# Mutations at the interface between a nanobody and a Streptomyces carrier domain

The surface covered by this nanobody was largely helical, with leucine and alanine side chains set among charged and polar ones. It belonged to a carrier domain-containing protein from Streptomyces. All structures and gains or losses in binding described here came from computation, not experiment.

Target sequence: MEYLGATVEELRELPPHEFRKAVEALVAQEFRTALYMTEDEELPLDVGFFDLGLTSLRLSDIKQVLETRLQQEIDIAVLFRRPTVGQLIDYLSGE

Starting nanobody: DVQLQASGGGSVQAGGSLRLSCVASQNLSIFYLLGWYRQVPGSQRERVALILTDFISYAGSVEGRFTISRDNAKNSIYLQMNNLKPEDSAVYYCRAVGSGDYWGQGTQVTVSS

In silico complex, binder last:
Amino acid sequence: MEYLGATVEELRELPPHEFRKAVEALVAQEFRTALYMTEDEELPLDVGFFDLGLTSLRLSDIKQVLETRLQQEIDIAVLFRRPTVGQLIDYLSGE
Amino acid sequence: DVQLQASGGGSVQAGGSLRLSCVASQNLSIFYLLGWYRQVPGSQRERVALILTDFISYAGSVEGRFTISRDNAKNSIYLQMNNLKPEDSAVYYCRAVGSGDYWGQGTQVTVSS
Repeated sequence: MEYLGATVEELRELPPHEFRKAVEALVAQEFRTALYMTEDEELPLDVGFFDLGLTSLRLSDIKQVLETRLQQEIDIAVLFRRPTVGQLIDYLSGE
Repeated sequence: DVQLQASGGGSVQAGGSLRLSCVASQNLSIFYLLGWYRQVPGSQRERVALILTDFISYAGSVEGRFTISRDNAKNSIYLQMNNLKPEDSAVYYCRAVGSGDYWGQGTQVTVSS
């Protein structure tokens, strides 16, 4: 389905601080899901993906979901250069 | 296959209140974005409010007057509209986005001065 671009366009119309919060929410949800975390558990933003217990396969799945929702390609090398959830949020928000 | 059924529109005087409802045919947990939008004939559909997981945002023109909420047990999304103004008159559409992008059929809100 090609229409998901309208969702990203609407998110980009938000004030910059709201756009960042939207990106934070989307990213955090996918990592909590992949880590089997509840909403009450604090997601570490400064811990490396592998130290959180993610496999390369799980990380690739998260990448694909985020690319679809944000209509933005994420180079796999970015996930290794920016190996924490916080760094990924900064990257997707336009730092 | 998702269907959204919007209701709760009507005519009110300025300063009045209405509550819109939107019932989804599927569990709301399958959606990452829920929202209310509105359209005046001849204009583009504009965002009124959205829920994006645990983040909520409002258009500036309705902030402080409108409240979006959800009831997962009833598969329902709501828009509480207070202190309504004639410029709030429009067809209001609910939206749910997950693996697909789904819209309700619309419900008319008319605010008279």

Residues are numbered sequentially along each chain, without an antibody numbering scheme. Initially, the binder's CDR2 lay across target L11, E18, K21, A22, L26 and Q29, and its CDR1 residue Y32 rested on target L26 and R69. Framework Y37 hydrogen-bonded to target E10, which also formed a salt bridge with CDR3 residue R95. Each mutant was compared with the parent, meaning the best design up to that point.

## F55→A

The F55→A mutant was far inferior by the score. The CDR2 phenylalanine had lain against target E18, K21 and A22, and without it the binder could not be placed reliably. A methyl group was probably too small to cover that patch.

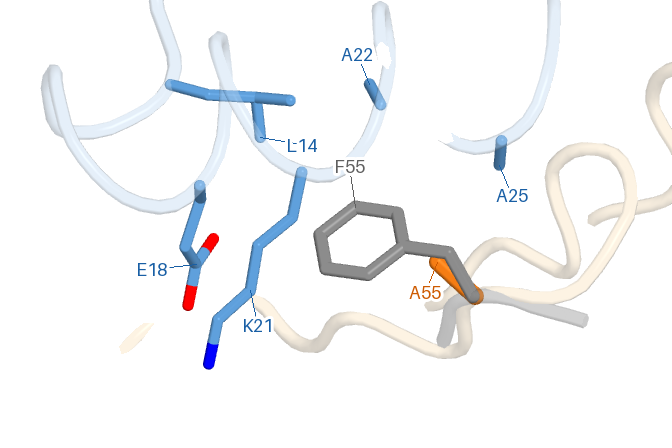
F55→A overlaid on the parent's pose near target E18, K21 and A22, with the old side chain gray, the new one orange and target residues blue. Each close-up shows one of several predicted models, with close polar atoms joined by dashes; the text goes by what most predictions agree on, which may be fewer bonds.

## S99→E

S99→E was predicted to be neutral and was not kept. Neither side chain at this CDR3 position made steady contact with the target, so the added charge apparently had little to act on.

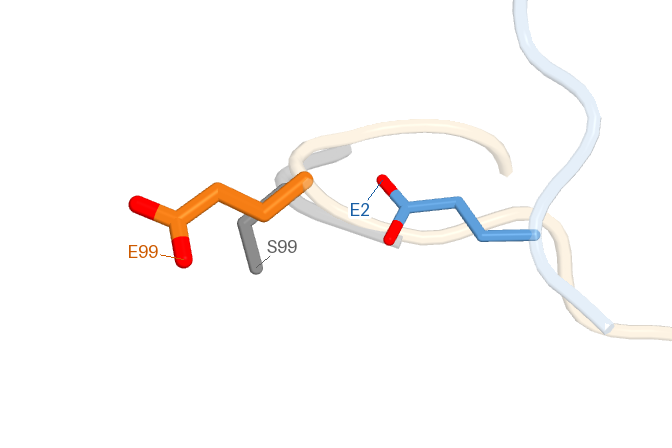
S99→E, shown with target E2.

## L33→Y and L52→T

Together, L33→Y and L52→T were predicted to be severely damaging. L33 in CDR1 had only grazed target T7, whereas L52 in CDR2 had nestled against target L11, A22 and L26. No dependable pose remained. Threonine may have suited that nonpolar patch poorly, or tyrosine may have crowded position 33.

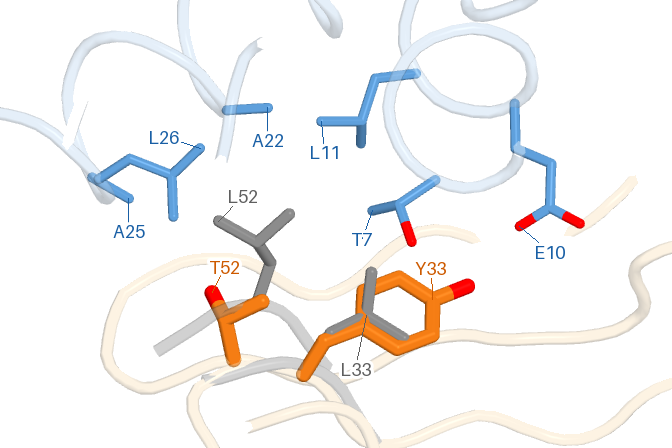
L33→Y and L52→T overlaid on the parent's pose near target T7, L11, A22 and L26.

## T53→Y and V97→L

The mutant combining T53→Y and V97→L was predicted to bind more tightly and became the parent. In CDR2, T53 had touched only target Q29. Tyrosine spread over target A25, L26 and Q29 and hydrogen-bonded to E30 and R69, its ring and hydroxyl matching a nonpolar surface with a charged rim. In CDR3, L97 settled on target T7, which valine had scarcely reached, and binder F55 additionally met target L14. Either mutation could have contributed to the gain.

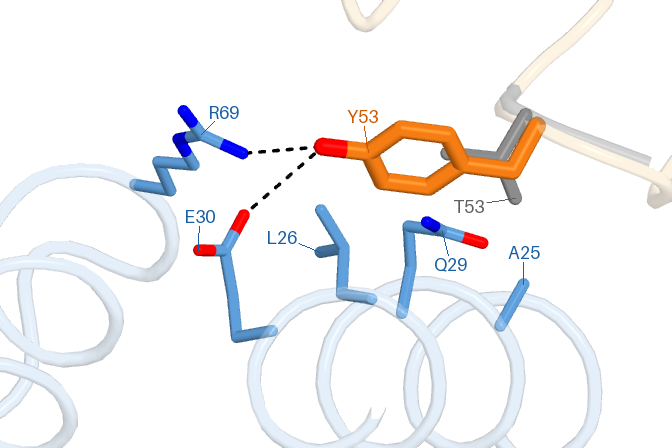
T53→Y beside target A25, L26, Q29, E30 and R69.

## Y53→N and F55→Y

Y53→N with F55→Y left predicted binding about unchanged, and the parent stayed. Asparagine retained only target A25, while Y55 lay on target H17, E18 and K21, away from L14 and A22. The binder shifted, and the backbone of its S29 and I30 formed hydrogen bonds to target Q29. These new contacts may have offset the losses.

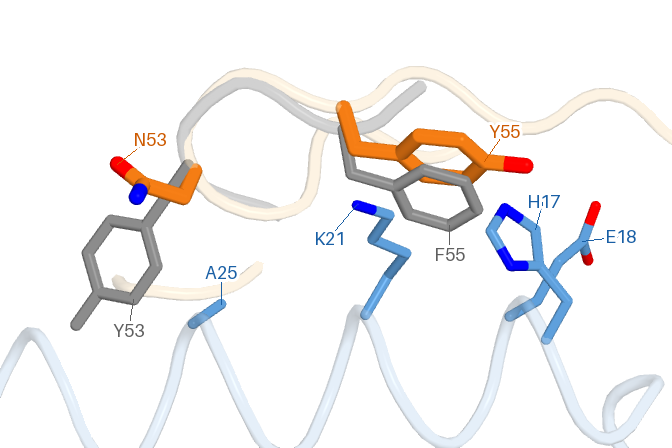
Y53→N and F55→Y near target H17, E18, K21 and A25, with the parent overlaid on the new pose.

## F55→N

By the model, the F55→N mutant was much less likely to bind. Phenylalanine had covered target L14, E18, K21 and A22, but asparagine yielded no convincing complex. As with alanine, the result suggested a need for a broad side chain against the aliphatic parts of these residues.

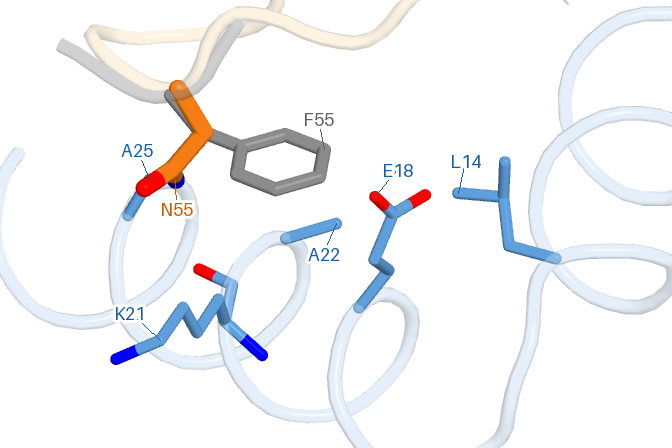
F55→N overlaid on the parent's pose near target L14, E18, K21 and A22.

## L52→I and D54→S

The pair L52→I and D54→S was superior by the score and was carried forward. Leucine in the parent had contacted target A22, A25 and L26, whereas isoleucine contacted L11 and L26. Position 54 in CDR2 merely brushed target A25 either way, and binder F55 lost target L14. Removing a negative charge near an acidic target may have helped, but the contacts did not settle the cause.

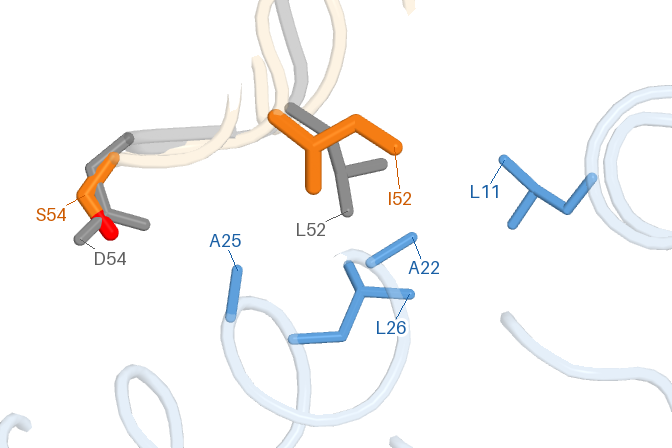
L52→I and D54→S with target L11, A22, A25 and L26.

## L33→A and S57→Y

A strongly deleterious effect was predicted for L33→A with S57→Y. L33 had been marginal to the interface, while S57 in CDR2 had hydrogen-bonded to target E18. The mutant had no reliable placement. Tyrosine may have been too long to preserve that bond, or alanine may have left CDR1 poorly supported.

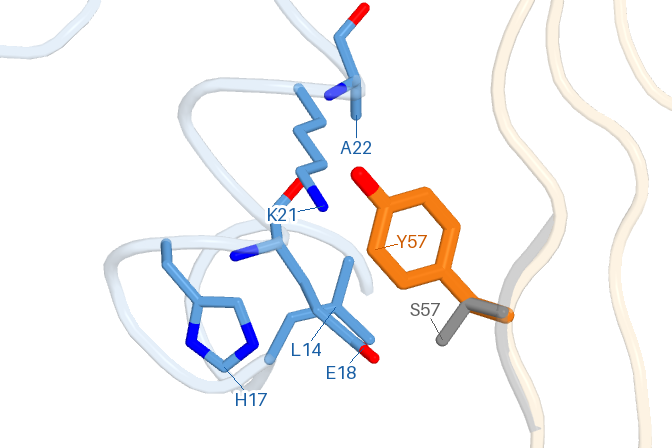
S57→Y overlaid on the parent's pose near target H17, E18 and K21.

## I52→Y

On its own, I52→Y was predicted to be advantageous, and this mutant became the parent. Tyrosine kept target L11 and exchanged L26 for A22. Binder F55 regained target L14, although Y32 lost target L26. The broad ring plausibly filled the space between L11 and A22 better than isoleucine had.

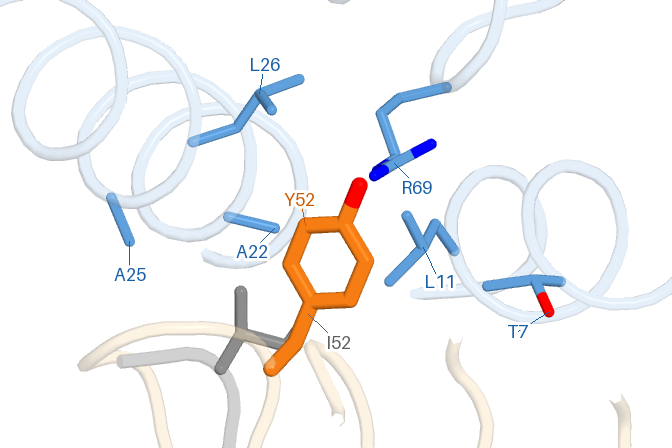
I52→Y among target L11, A22 and L26.

## Y32→K and S54→K

With Y32→K and S54→K, the nanobody was predicted to bind far more weakly. Y32 had rested against target R69, S54 had hardly touched target A25, and the mutant found no trustworthy pose. Lysine at 32 would have placed a positive charge beside the arginine, a plausible penalty, though the two mutations were not separated.

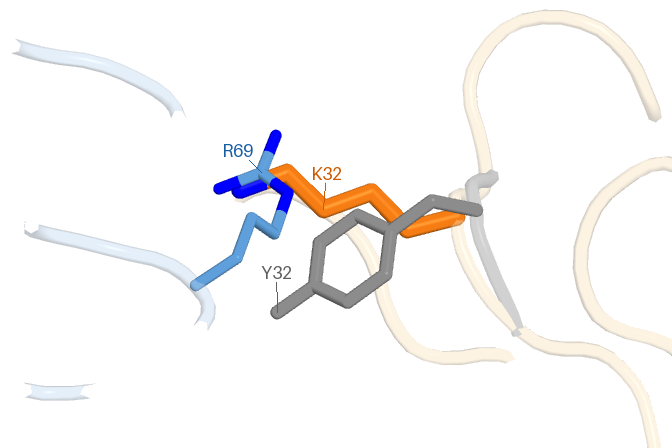
Y32→K overlaid on the parent's pose near target R69.

## Y53→F

Y53→F was predicted to be highly damaging. The ring still lay on target A25, L26 and Q29, and binder Y52 even gained target L26, but the hydrogen bonds to target E30 and R69 disappeared. Since only a hydroxyl had been removed, those bonds appeared important in this pose.

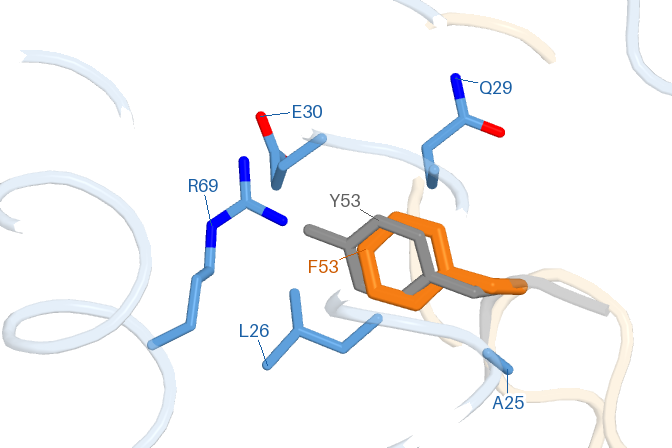
Y53→F beside target A25, L26, Q29, E30 and R69.

## Y53→I and D101→N

The mutant bearing Y53→I and D101→N was inferior by the score. Isoleucine preserved the packing on target A25, L26 and Q29 but could not hydrogen-bond to E30 or R69, and binder F55 lost target L14. In CDR3, N101 leaned on target Y3, which aspartate had only skimmed, evidently without making up the loss.

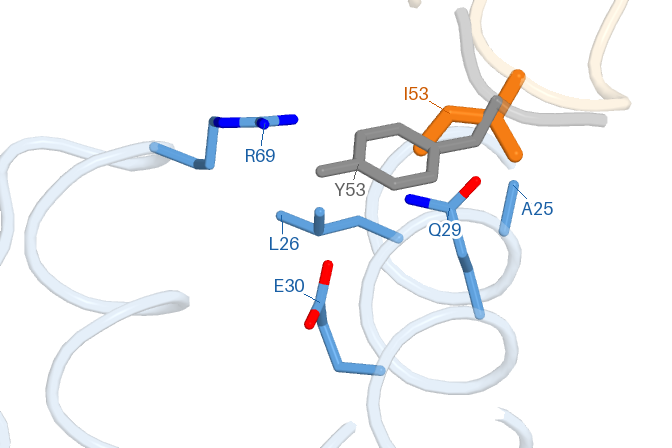
Y53→I with target A25, L26, Q29, E30 and R69.

## Y53→T and S54→D

Y53→T and S54→D made binding far less likely, by the model. Both restored starting residues, yet this time no credible pose emerged. Threonine could hardly span target A25 to R69 as tyrosine had, and aspartate returned a charge to the edge of the interface. The neighboring Y52 may have changed what the loop could accept.

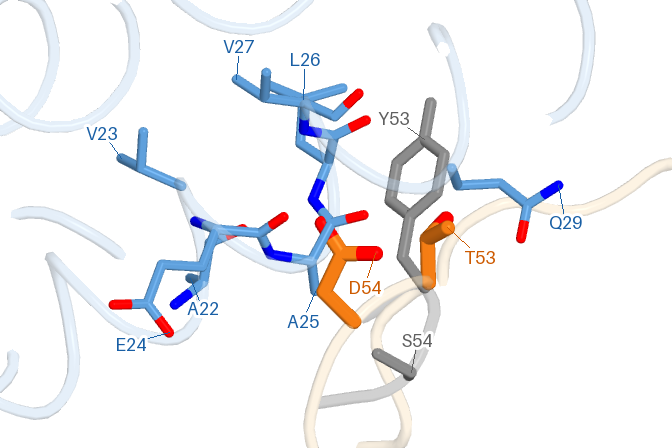
Y53→T and S54→D overlaid on the parent's pose near target A25, L26 and Q29.

## Y52→L and F55→M

Y52→L combined with F55→M proved markedly inferior by the score. Leucine kept target L11 but lost A22, and methionine kept target L14, K21 and A22 but lost E18. The binder moved, breaking the bond from its Y53 to target E30 and carrying L97 from target T7 to A6. The two rings may have held CDR2 in register better than flexible chains could.

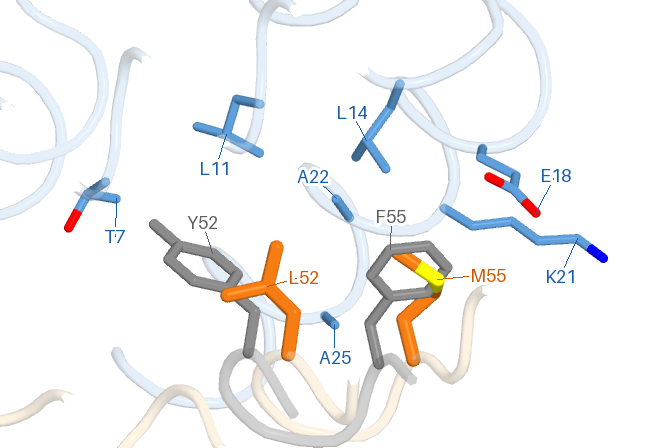
Y52→L and F55→M near target L11, L14, E18, K21 and A22.

## S54→A

S54→A was predicted to be tolerated, without benefit, so serine stayed. Both small residues made only glancing contact with target A25, suggesting that the serine hydroxyl contributed little.

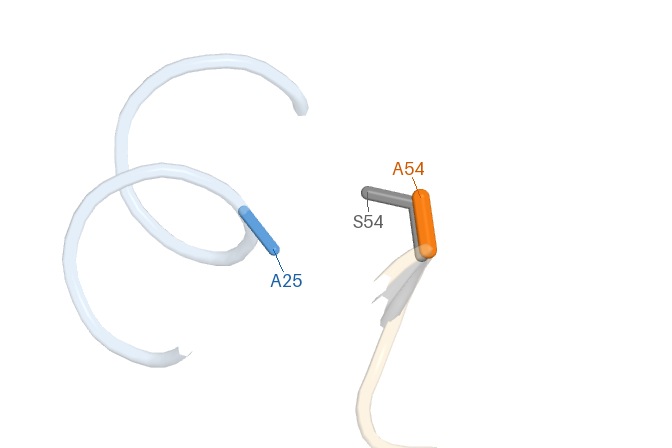
S54→A beside target A25.

## Y53→I

Made alone, Y53→I was predicted to weaken binding. Packing on target A25, L26 and Q29 again survived, while the bonds to E30 and R69 and binder F55's contact with target L14 were lost. This mutation could therefore account for the earlier decline alongside D101→N. The contacts did not explain why isoleucine cost less than phenylalanine.

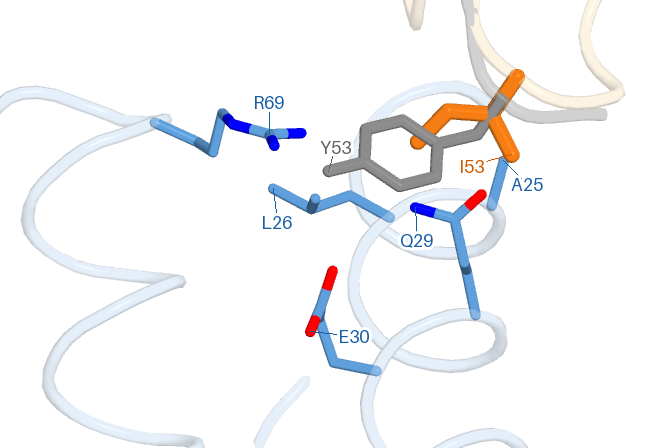
Y53→I near target A25, L26, Q29, E30 and R69.

## Y53→F and L97→G

The combination of Y53→F and L97→G was predicted to be deleterious. Glycine gave up target T7, and in a shifted pose F53 lay against target A25, L26, Q29 and R69 without hydrogen bonds. Binder Y32 picked up target L4. The rearrangement may explain why the penalty was milder than for Y53→F alone.

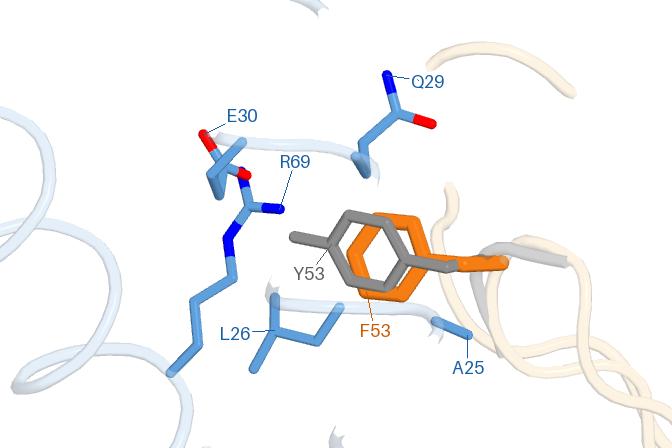
Y53→F with target A25, L26, Q29, E30 and R69.

## Y32→N and Y53→G

Much weaker binding was predicted for Y32→N with Y53→G. Both tyrosines had engaged target R69, but asparagine only brushed it and T7, and glycine made no lasting contact. The binder slid, bringing its L33 onto target T7 and framework R47 onto target L14. These contacts apparently could not replace the two rings.

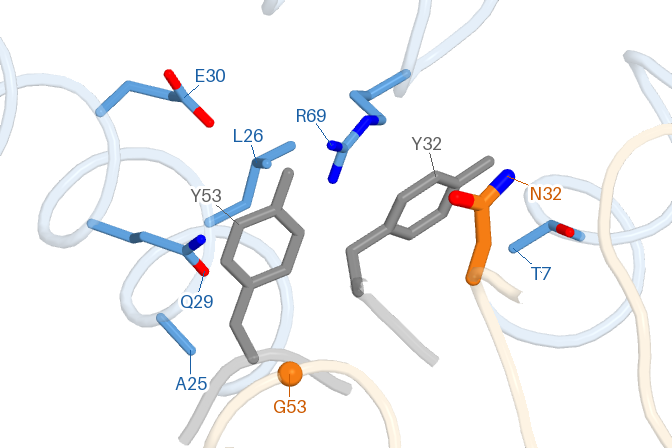
Y32→N and Y53→G near target T7, L26, Q29, E30 and R69.

## Y53→H

The Y53→H mutant was far less likely to bind, by the model. Histidine covered target A25, L26 and Q29 but formed neither hydrogen bond, and binder F55 lost target L14. Although polar and aromatic, it was probably too short to reach target E30 and R69.

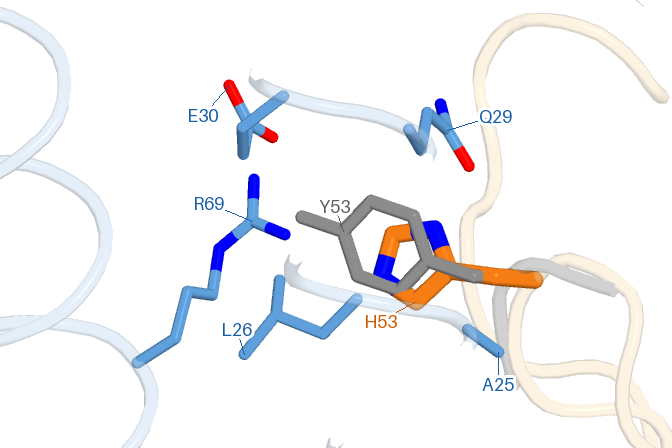
Y53→H beside target A25, L26, Q29, E30 and R69.

## The final design and the target's preferences

The best design was the parent established by I52→Y. It differed from the start by L52→Y, T53→Y, D54→S and V97→L, was far superior to it by the score, and had a confidently modelled interface.

Final nanobody: DVQLQASGGGSVQAGGSLRLSCVASQNLSIFYLLGWYRQVPGSQRERVALIYYSFISYAGSVEGRFTISRDNAKNSIYLQMNNLKPEDSAVYYCRALGSGDYWGQGTQVTVSS

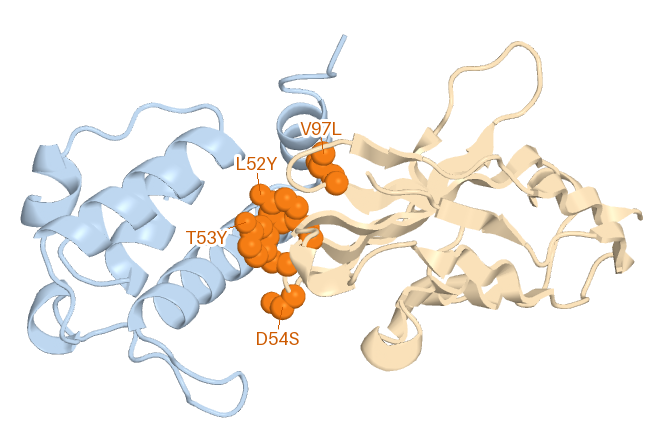
The final complex, with the target pale blue, the binder pale orange and side chains that differ from the start as orange spheres.

The predictions favored three aromatic residues in CDR2. Tyrosine suited position 52, against target L11 and A22, and phenylalanine suited 55, over target L14, E18, K21 and A22. Position 53 called for a tyrosine that both covered target A25, L26 and Q29 and hydrogen-bonded to E30 and R69. Only one mutant replaced it without a predicted loss, with a second mutation and a different pose.

Around this core, the favored design kept Y32 on target R69, S57 bonded to target E18, Y37 and R95 paired with target E10, and L97 on target T7, although none was tested alone. Serine and alanine served equally at 54, and position 99 accepted a negative charge. The predictions argued against small residues at 55, against removing or shortening the hydrogen-bonding reach of Y53 and, less certainly, against a charge at 54 or a lysine facing target R69.